# Substitution by Substitution: A Nanobody on a Putative Transcriptional Regulator

The target is a putative transcriptional regulator from Thiovulum sp. ES; the sequence used may be only one domain of it. No laboratory measurements entered this work: the structures and the binding outcomes alike are computational predictions.

Target sequence: MEQKEAKNEENLVKKTCRELGITQKELAEYFGVTPKAVSNWATQKHKLPTNFYFLIDLIKTQRKYNSLMNAINNH

Starting nanobody: QVQLQESGGGLVQPGGSLRLSCAASGSTVSDGVVGWYRQAPGKQREPVAISMRGGRTLYAEPVKGRFTISRDNAQNKVYLQMNSLKPEDTAVYYCWLTLAEEGGESWGQGTQVTVSS

Predicted complex (target, then binder):
């Protein structure tokens, strides 16, 4: 019961894609890996790579920078 | 079975330079996403630089403009050129590889870099 709900909440690949508003294919492109590699992470065939959170943080940082630059340029 | 071995660490004065090497065996660096992490005493391990398959590179903000990651596919090595070193760059530096086709990762044992007068 708790594992069923935790499993849905603990699918970090799916959760990350939702938070970023991107597909798993787009996530693969950001990581520079194949969609199969992302699928292996999502199904826990392989552990998430240690750089997973670093790349996610960089994507978030780049999006904040782009939003700031758009606001400045549109001023 | 991928194995990674770092070298090139040492003691250097502030403002100095070092080049770290990472030798790979059991796979080629061209098959993967490669990078460097570091861990300073009492801190969490943090990424430094990443080289994607296809040549795109990413750097952590504190090292941007000072560090350069590169590959040598012929020698199956990854390098980290570190310029304008600061005491806050003191850490153990680890080489890292994820295979792009299936997503498995490997780590080196680390090489110590100490930036001090």
């Amino acid at each position: 019961m708790e594992q069923k709900e935790a499993k849905n909440e603990e699918n970090l690949v799916k959760k990350t894609c939702r938070e970023l508003g991107i597909t798993q294919k787009e996530l693969a492109e950001y990581f520079g890996v194949t969609p199969k590699a992302v699928s292996n992470w999502a199904t826990q065939k392989h552990k998430l790579p240690t750089n997973f959170y670093f790349l996610i943080d960089l994507i978030k940082t780049q999006r904040k920078y782009n939003s700031l630059m758009n606001a400045i340029n549109n001023h | 079975q991928v194995q990674l071995q770092e070298s090139g660490g040492g003691l250097v004065q502030p403002g100095g330079s070092l080049r770290l090497s990472c030798a790979a065996s059991g796979s080629t660096v061209s098959d993967g996403v490669v990078g460097w992490y570091r861990q300073a005493p009492g801190k969490q391990r943090e990424p430094v630089a990443i080289s994607m398959r296809g040549g795109r590179t990413l750097y952590a903000e504190p090292v941007k403009g000072r560090f350069t990651i590169s590959r040598d596919n012929a020698q199956n090595k990854v390098y980290l050129q570190m310029n304008s070193l600061k005491p806050e760059d003191t850490a153990v530096y680890y080489c890292w590889l994820t295979l792009a086709e299936e997503g498995g990762e490997s780590w080196g044992q680390g090489t110590q870099v100490t930036v001090s007068s």

Residues are numbered sequentially along each chain, not by an antibody scheme.

In the starting model, the nanobody lay across target helices and the loops joining them. From CDR2, its Ile50 and Met52 rested on a greasy patch containing the target's Phe31, Phe54 and Leu55, while its Leu58 met the target's own Leu58. The CDR3 loop ran past the target's Val33, Thr34, Asn40, Trp41 and His46, largely through backbone hydrogen bonds. Glu105, near the end of CDR3, reached the target's Pro49 and Thr50, and framework residues Tyr37, Pro47 and Trp107 filled in the edge.

Each candidate below was built on the best design so far, called the parent.

## 1. Y59I

This substitution in CDR2 replaced an aromatic residue with a smaller aliphatic one. Predicted affinity was essentially unchanged, and the parent kept Tyr59. That tyrosine had only grazed the target's Phe54 and Leu58, and Ile59 had no steady contact at all. Little was there to lose, which probably explains the flat result. Elsewhere, the binder's Arg53 gained a side-chain hydrogen bond to the backbone of the target's Gly32.

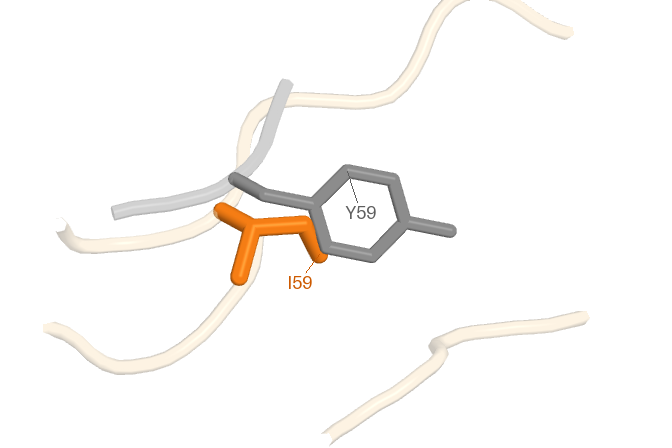
Y59I in close-up, with the old side chain in gray and the new one in orange; no target residue lies close enough to be drawn. Each close-up shows one of several predicted models, with close polar atoms joined by dashes; a bond that most other predictions lack is treated as absent in the text.

## 2. M52N and G103R

One substitution fell in CDR2, the other in CDR3. The pair is expected to be a weaker binder, so neither was carried forward. In the parent, Met52 lay against the target's Phe31 and Leu55, and the backbone of Gly103 hydrogen-bonded to Trp41. The new model was too uncertain to show what replaced those contacts. Polar asparagine is a poor match for a greasy patch, which may have contributed, but the effect of Arg103 cannot be separated from it.

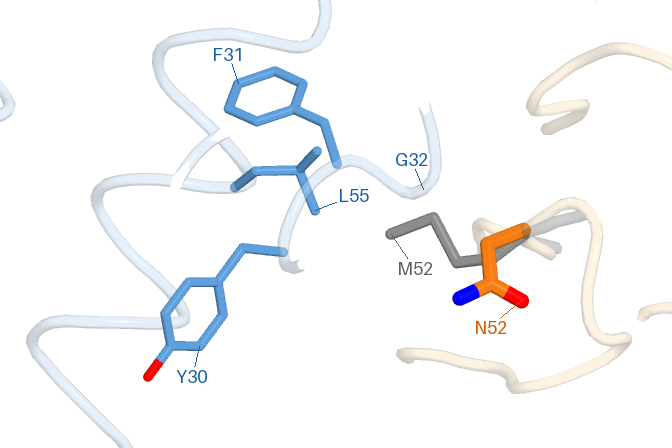
M52N laid onto the earlier design's pose, near the target's Tyr30, Phe31, Gly32 and Leu55.

## 3. M52F and L58I

Both substitutions were in CDR2, and both kept the side chains nonpolar. Together they are expected to make a stronger binder, and this candidate became the new parent. Phe52 held the same neighbors as Met52, the target's Phe31 and Leu55. Ile58 kept its contact with the target's Leu58 and added Phe54. An aromatic ring suits a patch containing phenylalanine and leucine, a plausible reason for the gain, though the two changes were never tested apart.

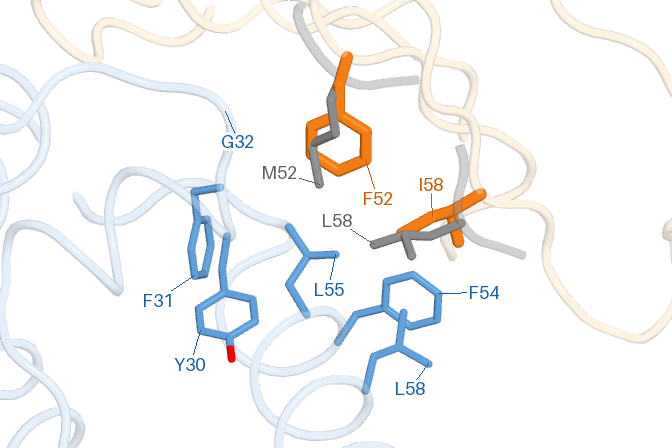
M52F and L58I beside the target's Phe31, Phe54, Leu55 and Leu58, with Tyr30 and Gly32 nearby.

## 4. F52Y, I58T and G103K

Two CDR2 positions and one in CDR3 changed at once. The combination is predicted to destabilize the complex severely, and the parent stood. Phe52 and Ile58 had been covering the target's Phe31, Phe54, Leu55 and Leu58, while Gly103 supplied its backbone hydrogen bond to Trp41. No trustworthy placement emerged for the replacements. Tyr52 and Thr58 each brought a hydroxyl to a nonpolar area, a possible cost, but Lys103 may equally have been to blame.

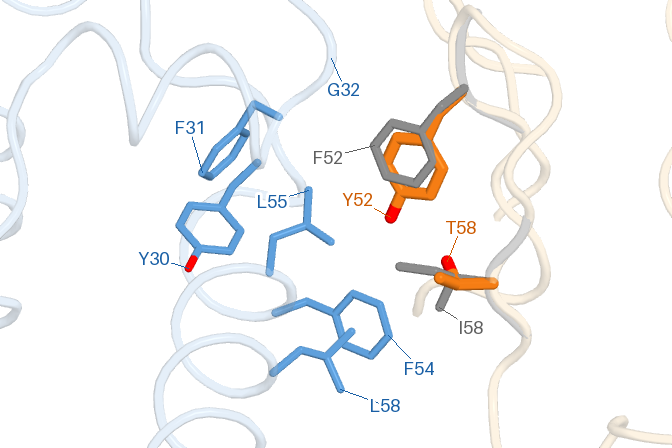
F52Y and I58T laid onto the earlier design's pose, near the target's Phe31, Phe54, Leu55 and Leu58.

## 5. R53Y and R56G

These substitutions removed two positive charges from CDR2. A large loss in affinity was predicted, and both arginines stayed in the parent. Their contacts had looked modest: Arg53 brushed the target's Gly32, Val33 and Thr34, and Arg56 touched Tyr30 lightly. Such slight contacts do not account for so large a drop, and the variant's own pose was too unsure to help.

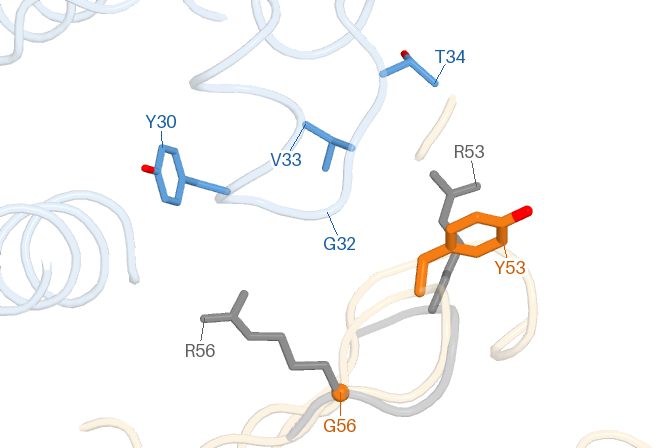
R53Y and R56G laid onto the earlier design's pose, near the target's Tyr30, Gly32, Val33 and Thr34.

## 6. E105S

Here a charged CDR3 side chain gave way to a small, neutral one. The candidate was predicted to bind about as well as the parent, which kept Glu105. Yet the modelled contacts thinned noticeably. Glu105 had lain against the target's Pro49 and Thr50 and hydrogen-bonded to Thr50; Ser105 only skimmed Pro49. The binder's Tyr37 also lost its hydrogen bond to the backbone of Asn51, and Trp107 its contact with Thr50. Those losses do not explain an unchanged prediction.

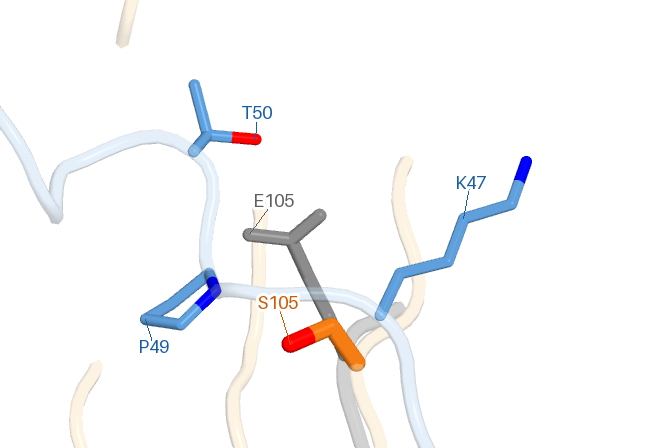
E105S beside the target's Lys47, Pro49 and Thr50.

## 7. G103N and G104V

Two neighboring CDR3 glycines were replaced together. Predicted affinity fell sharply, and both glycines remained. Gly103 had offered its backbone hydrogen bond to the target's Trp41, and Gly104 sat lightly against His46. Where the new side chains would settle could not be read from the model. Adding bulk to both glycines may have disturbed the loop, but the pair does not show which position mattered.

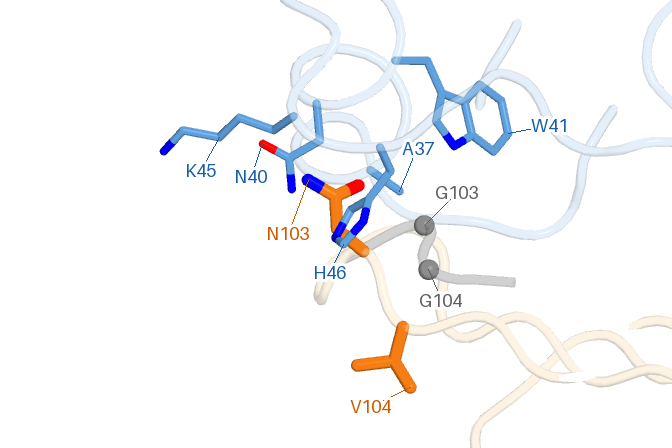
G103N and G104V laid onto the earlier design's pose, near the target's Asn40, Trp41 and His46, with Ala37 and Lys45 nearby.

## 8. E102L, G103E and G104Q

Three consecutive CDR3 residues changed. This candidate is expected to be a far weaker binder, and the parent went on unaltered. In it, the backbone of Glu102 hydrogen-bonded to the target's Asn40, next to the Gly103 bond to Trp41 and the light touch of Gly104 on His46. The variant had no dependable pose. E102L removed a negative charge while G103E introduced one next door, so the charge pattern shifted, but the separate effects remain unknown.

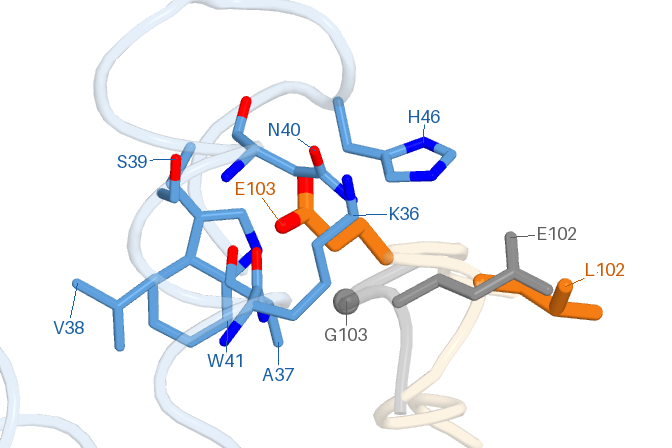
E102L and G103E laid onto the earlier design's pose, near the target's Asn40, Trp41 and His46, with Lys36, Ala37, Val38 and Ser39 around them.

## 9. E102D

This single CDR3 substitution kept the acid but shortened its side chain. It is predicted to stabilize the complex, and Asp102 entered the parent. The listed contact was the same before and after: a hydrogen bond from the residue's backbone to the target's Asn40. The contacts therefore do not show where the gain came from. What can be said is that the negative charge was preserved.

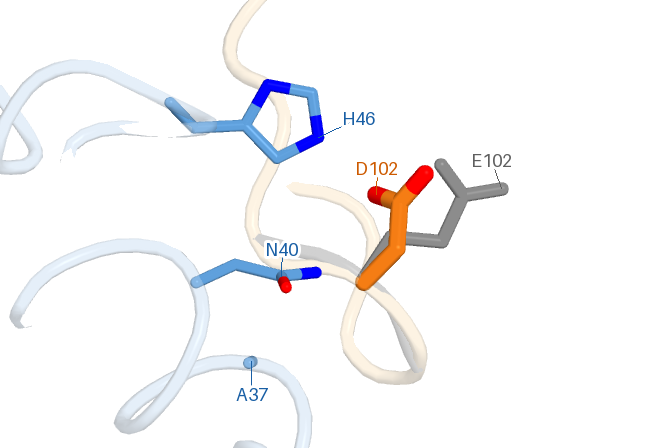
E102D beside the target's Ala37, Asn40 and His46.

## 10. L99N and A100D

Two adjacent nonpolar residues in CDR3 became polar, one of them charged. A steep fall in affinity was predicted, and the parent retained Leu99 and Ala100. Surprisingly, the contacts survived. Asn99 still brushed the target's Val33, and Asp100 kept the backbone hydrogen bonds to Thr34 while also leaning on Val33. Placing polarity and charge beside a valine may be unfavorable, but the contacts alone do not explain the size of the loss.

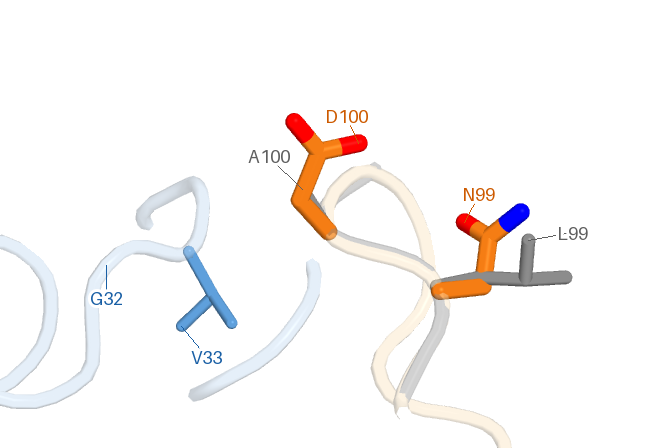
L99N and A100D beside the target's Gly32 and Val33.

## 11. V33S, F52T and A100N

This candidate altered CDR1, CDR2 and CDR3 together. It is expected to bind much more weakly, and none of the three substitutions was kept. The parent's Val33 rested on the target's Gly32, Phe52 on Phe31 and Leu55, and Ala100 was joined to Thr34 through its backbone. None of the replacements could be placed reliably. All three were more polar than what they replaced, a likely handicap on a largely nonpolar surface, though the blame cannot be divided.

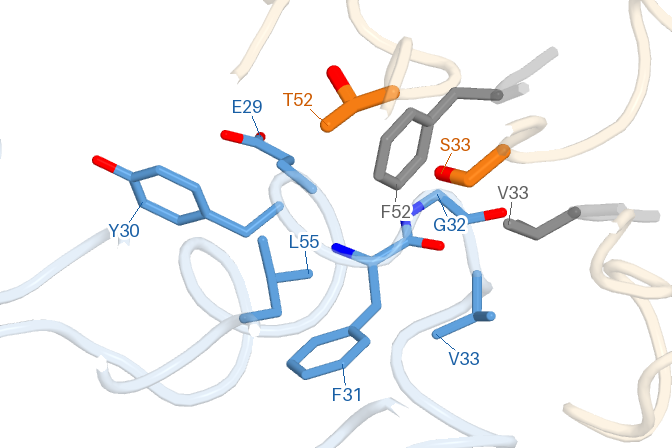
V33S and F52T beside the target's Phe31, Gly32, Val33 and Leu55, with Glu29 and Tyr30 nearby.

## 12. F52S and G103P

CDR2 lost an aromatic ring, and CDR3 exchanged a flexible glycine for a rigid proline. The predicted loss was large, leaving the parent as it was. Phe52 had covered the target's Phe31 and Leu55, and small, polar serine cannot fill the same space. Proline has no backbone N–H to offer and restricts the chain, so it could also have upset the region that bonded to Trp41. Either change might be responsible; the modelled pose was too doubtful to decide.

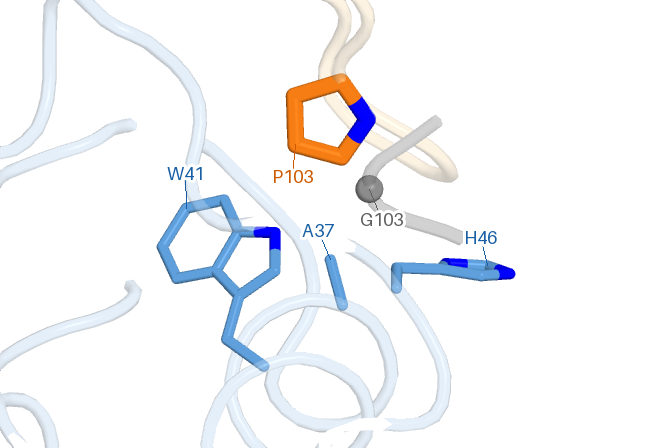
G103P beside the target's Ala37, Trp41 and His46.

## 13. R56I and G104F

A CDR2 arginine became nonpolar, and a CDR3 glycine became a large aromatic. The pair is predicted to destabilize the complex strongly, so the parent kept Arg56 and Gly104. The side chain of Arg56 had hydrogen-bonded to the backbone of the target's Tyr30, and Ile56 found no steady partner. Phe104 touched His46 no more firmly than glycine had. Isoleucine cannot make arginine's hydrogen bond, which may be part of the cost, but Phe104 came with it.

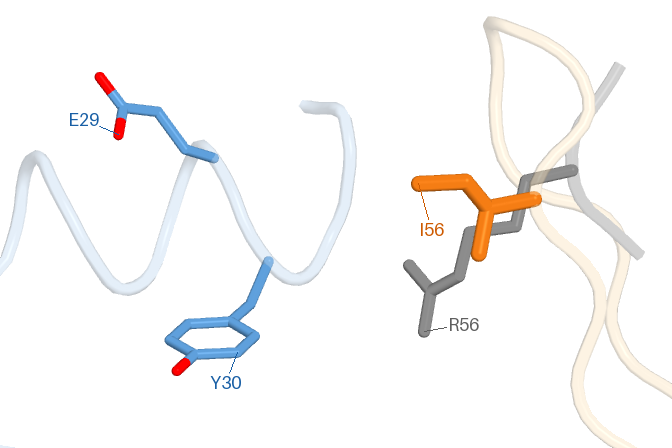
R56I beside the target's Glu29 and Tyr30.

## 14. I58L, T98L and G104Y

The first substitution returned CDR2 position 58 to its starting residue; the other two enlarged CDR3 side chains. Together they gave a predicted gain in affinity, and the candidate became the parent. Leu98 settled against the target's Val33, Trp41 and Pro49, which Thr98 had only grazed, and Tyr104 pressed on His46. In CDR2, Leu58 touched its neighbors more lightly than Ile58 had, and Ile50 lost Leu55. The fuller nonpolar and aromatic contact in CDR3 may explain the gain, but no single substitution can claim it.

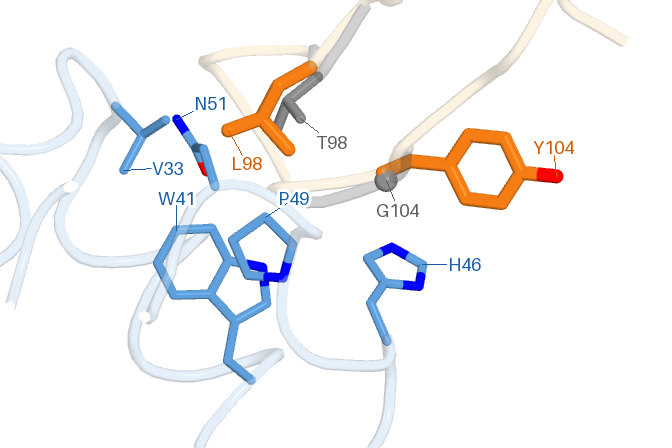
T98L and G104Y beside the target's Val33, Trp41, His46 and Pro49, with Asn51 nearby.

## 15. V33W

A single CDR1 substitution replaced a compact side chain with a very large one. It is expected to be a weaker binder, and Val33 stayed. Trp33 did form new contacts, a side-chain hydrogen bond to the backbone of the target's Phe31 and packing against Leu55, in place of valine's contact with Gly32. Other parts of the binder paid for it: Tyr37 lost its hydrogen bond to Asn51, Pro47 lost Phe54, and Phe52 lost Phe31. The bulk of tryptophan probably displaced these neighbors.

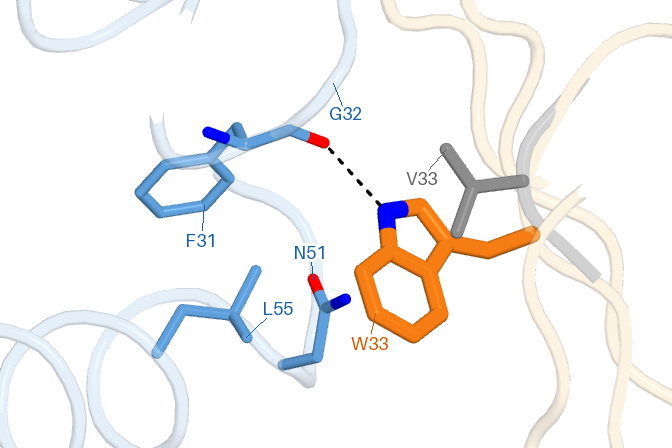
V33W beside the target's Phe31, Gly32 and Leu55, with Asn51 nearby.

## 16. I50R and L98F

The first substitution put a positive charge in CDR2, and the second put an aromatic ring in CDR3. Predicted affinity dropped severely, and the parent was retained. Ile50 had packed against the target's Phe54, and Leu98 against Val33, Trp41 and Pro49. The variant's arrangement could not be modelled with confidence. A charged arginine is poorly suited to a phenylalanine, a likely problem, while the share owed to Phe98 stays open.

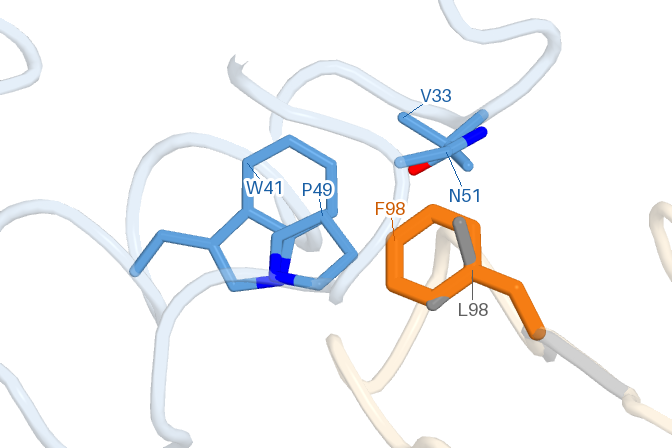
L98F laid onto the earlier design's pose, near the target's Val33, Trp41, Pro49 and Asn51.

## The final design

The best design overall was candidate 14. It differs from the start by M52F, T98L, E102D and G104Y, and is predicted to bind far more strongly, through an interface modelled with moderate confidence.

Final nanobody: QVQLQESGGGLVQPGGSLRLSCAASGSTVSDGVVGWYRQAPGKQREPVAISFRGGRTLYAEPVKGRFTISRDNAQNKVYLQMNSLKPEDTAVYYCWLLLAEDGYESWGQGTQVTVSS

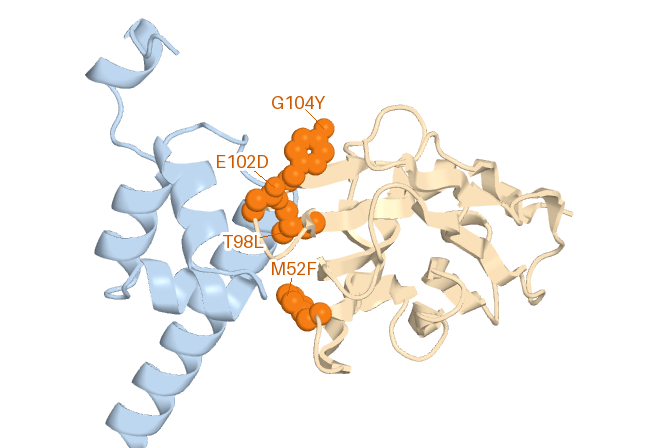
The whole final complex, with the target in pale blue, the binder in pale orange, and the side chains that differ from the start as orange spheres.

## What this target wants from a binder

The predictions favor a nonpolar CDR2 center facing the target's Phe31, Phe54 and Leu55. Position 52 did best as phenylalanine; every candidate with a polar residue there, or with tyrosine, was predicted to be weaker, though always alongside another change. Ile50 fits the same patch, and arginine there belonged to a failing pair. At position 58, leucine and isoleucine both appeared in improved designs, while threonine appeared only in a poor one.

In CDR3, leucine at 98 and tyrosine at 104 are favored as a set, filling space beside Val33, Trp41, Pro49 and His46. Phenylalanine at either position came with a loss, but never alone. An acid suits position 102, and the shorter aspartate has the clearest support because it was tested by itself. Gly103 is best left alone: every replacement accompanied a predicted loss, although none was isolated. Ala100, bonded to Thr34 through its backbone, also fared best unchanged.

A compact valine is preferred at position 33, where tryptophan alone was predicted to weaken binding. Keeping Arg53 and Arg56 is the cautious choice, since candidates lacking them fell sharply. Positions 59 and 105 appear more forgiving, at least toward isoleucine and serine respectively. Above all, the predictions advise against polar or charged side chains on the greasy patch, and against bulk that costs neighboring residues their contacts.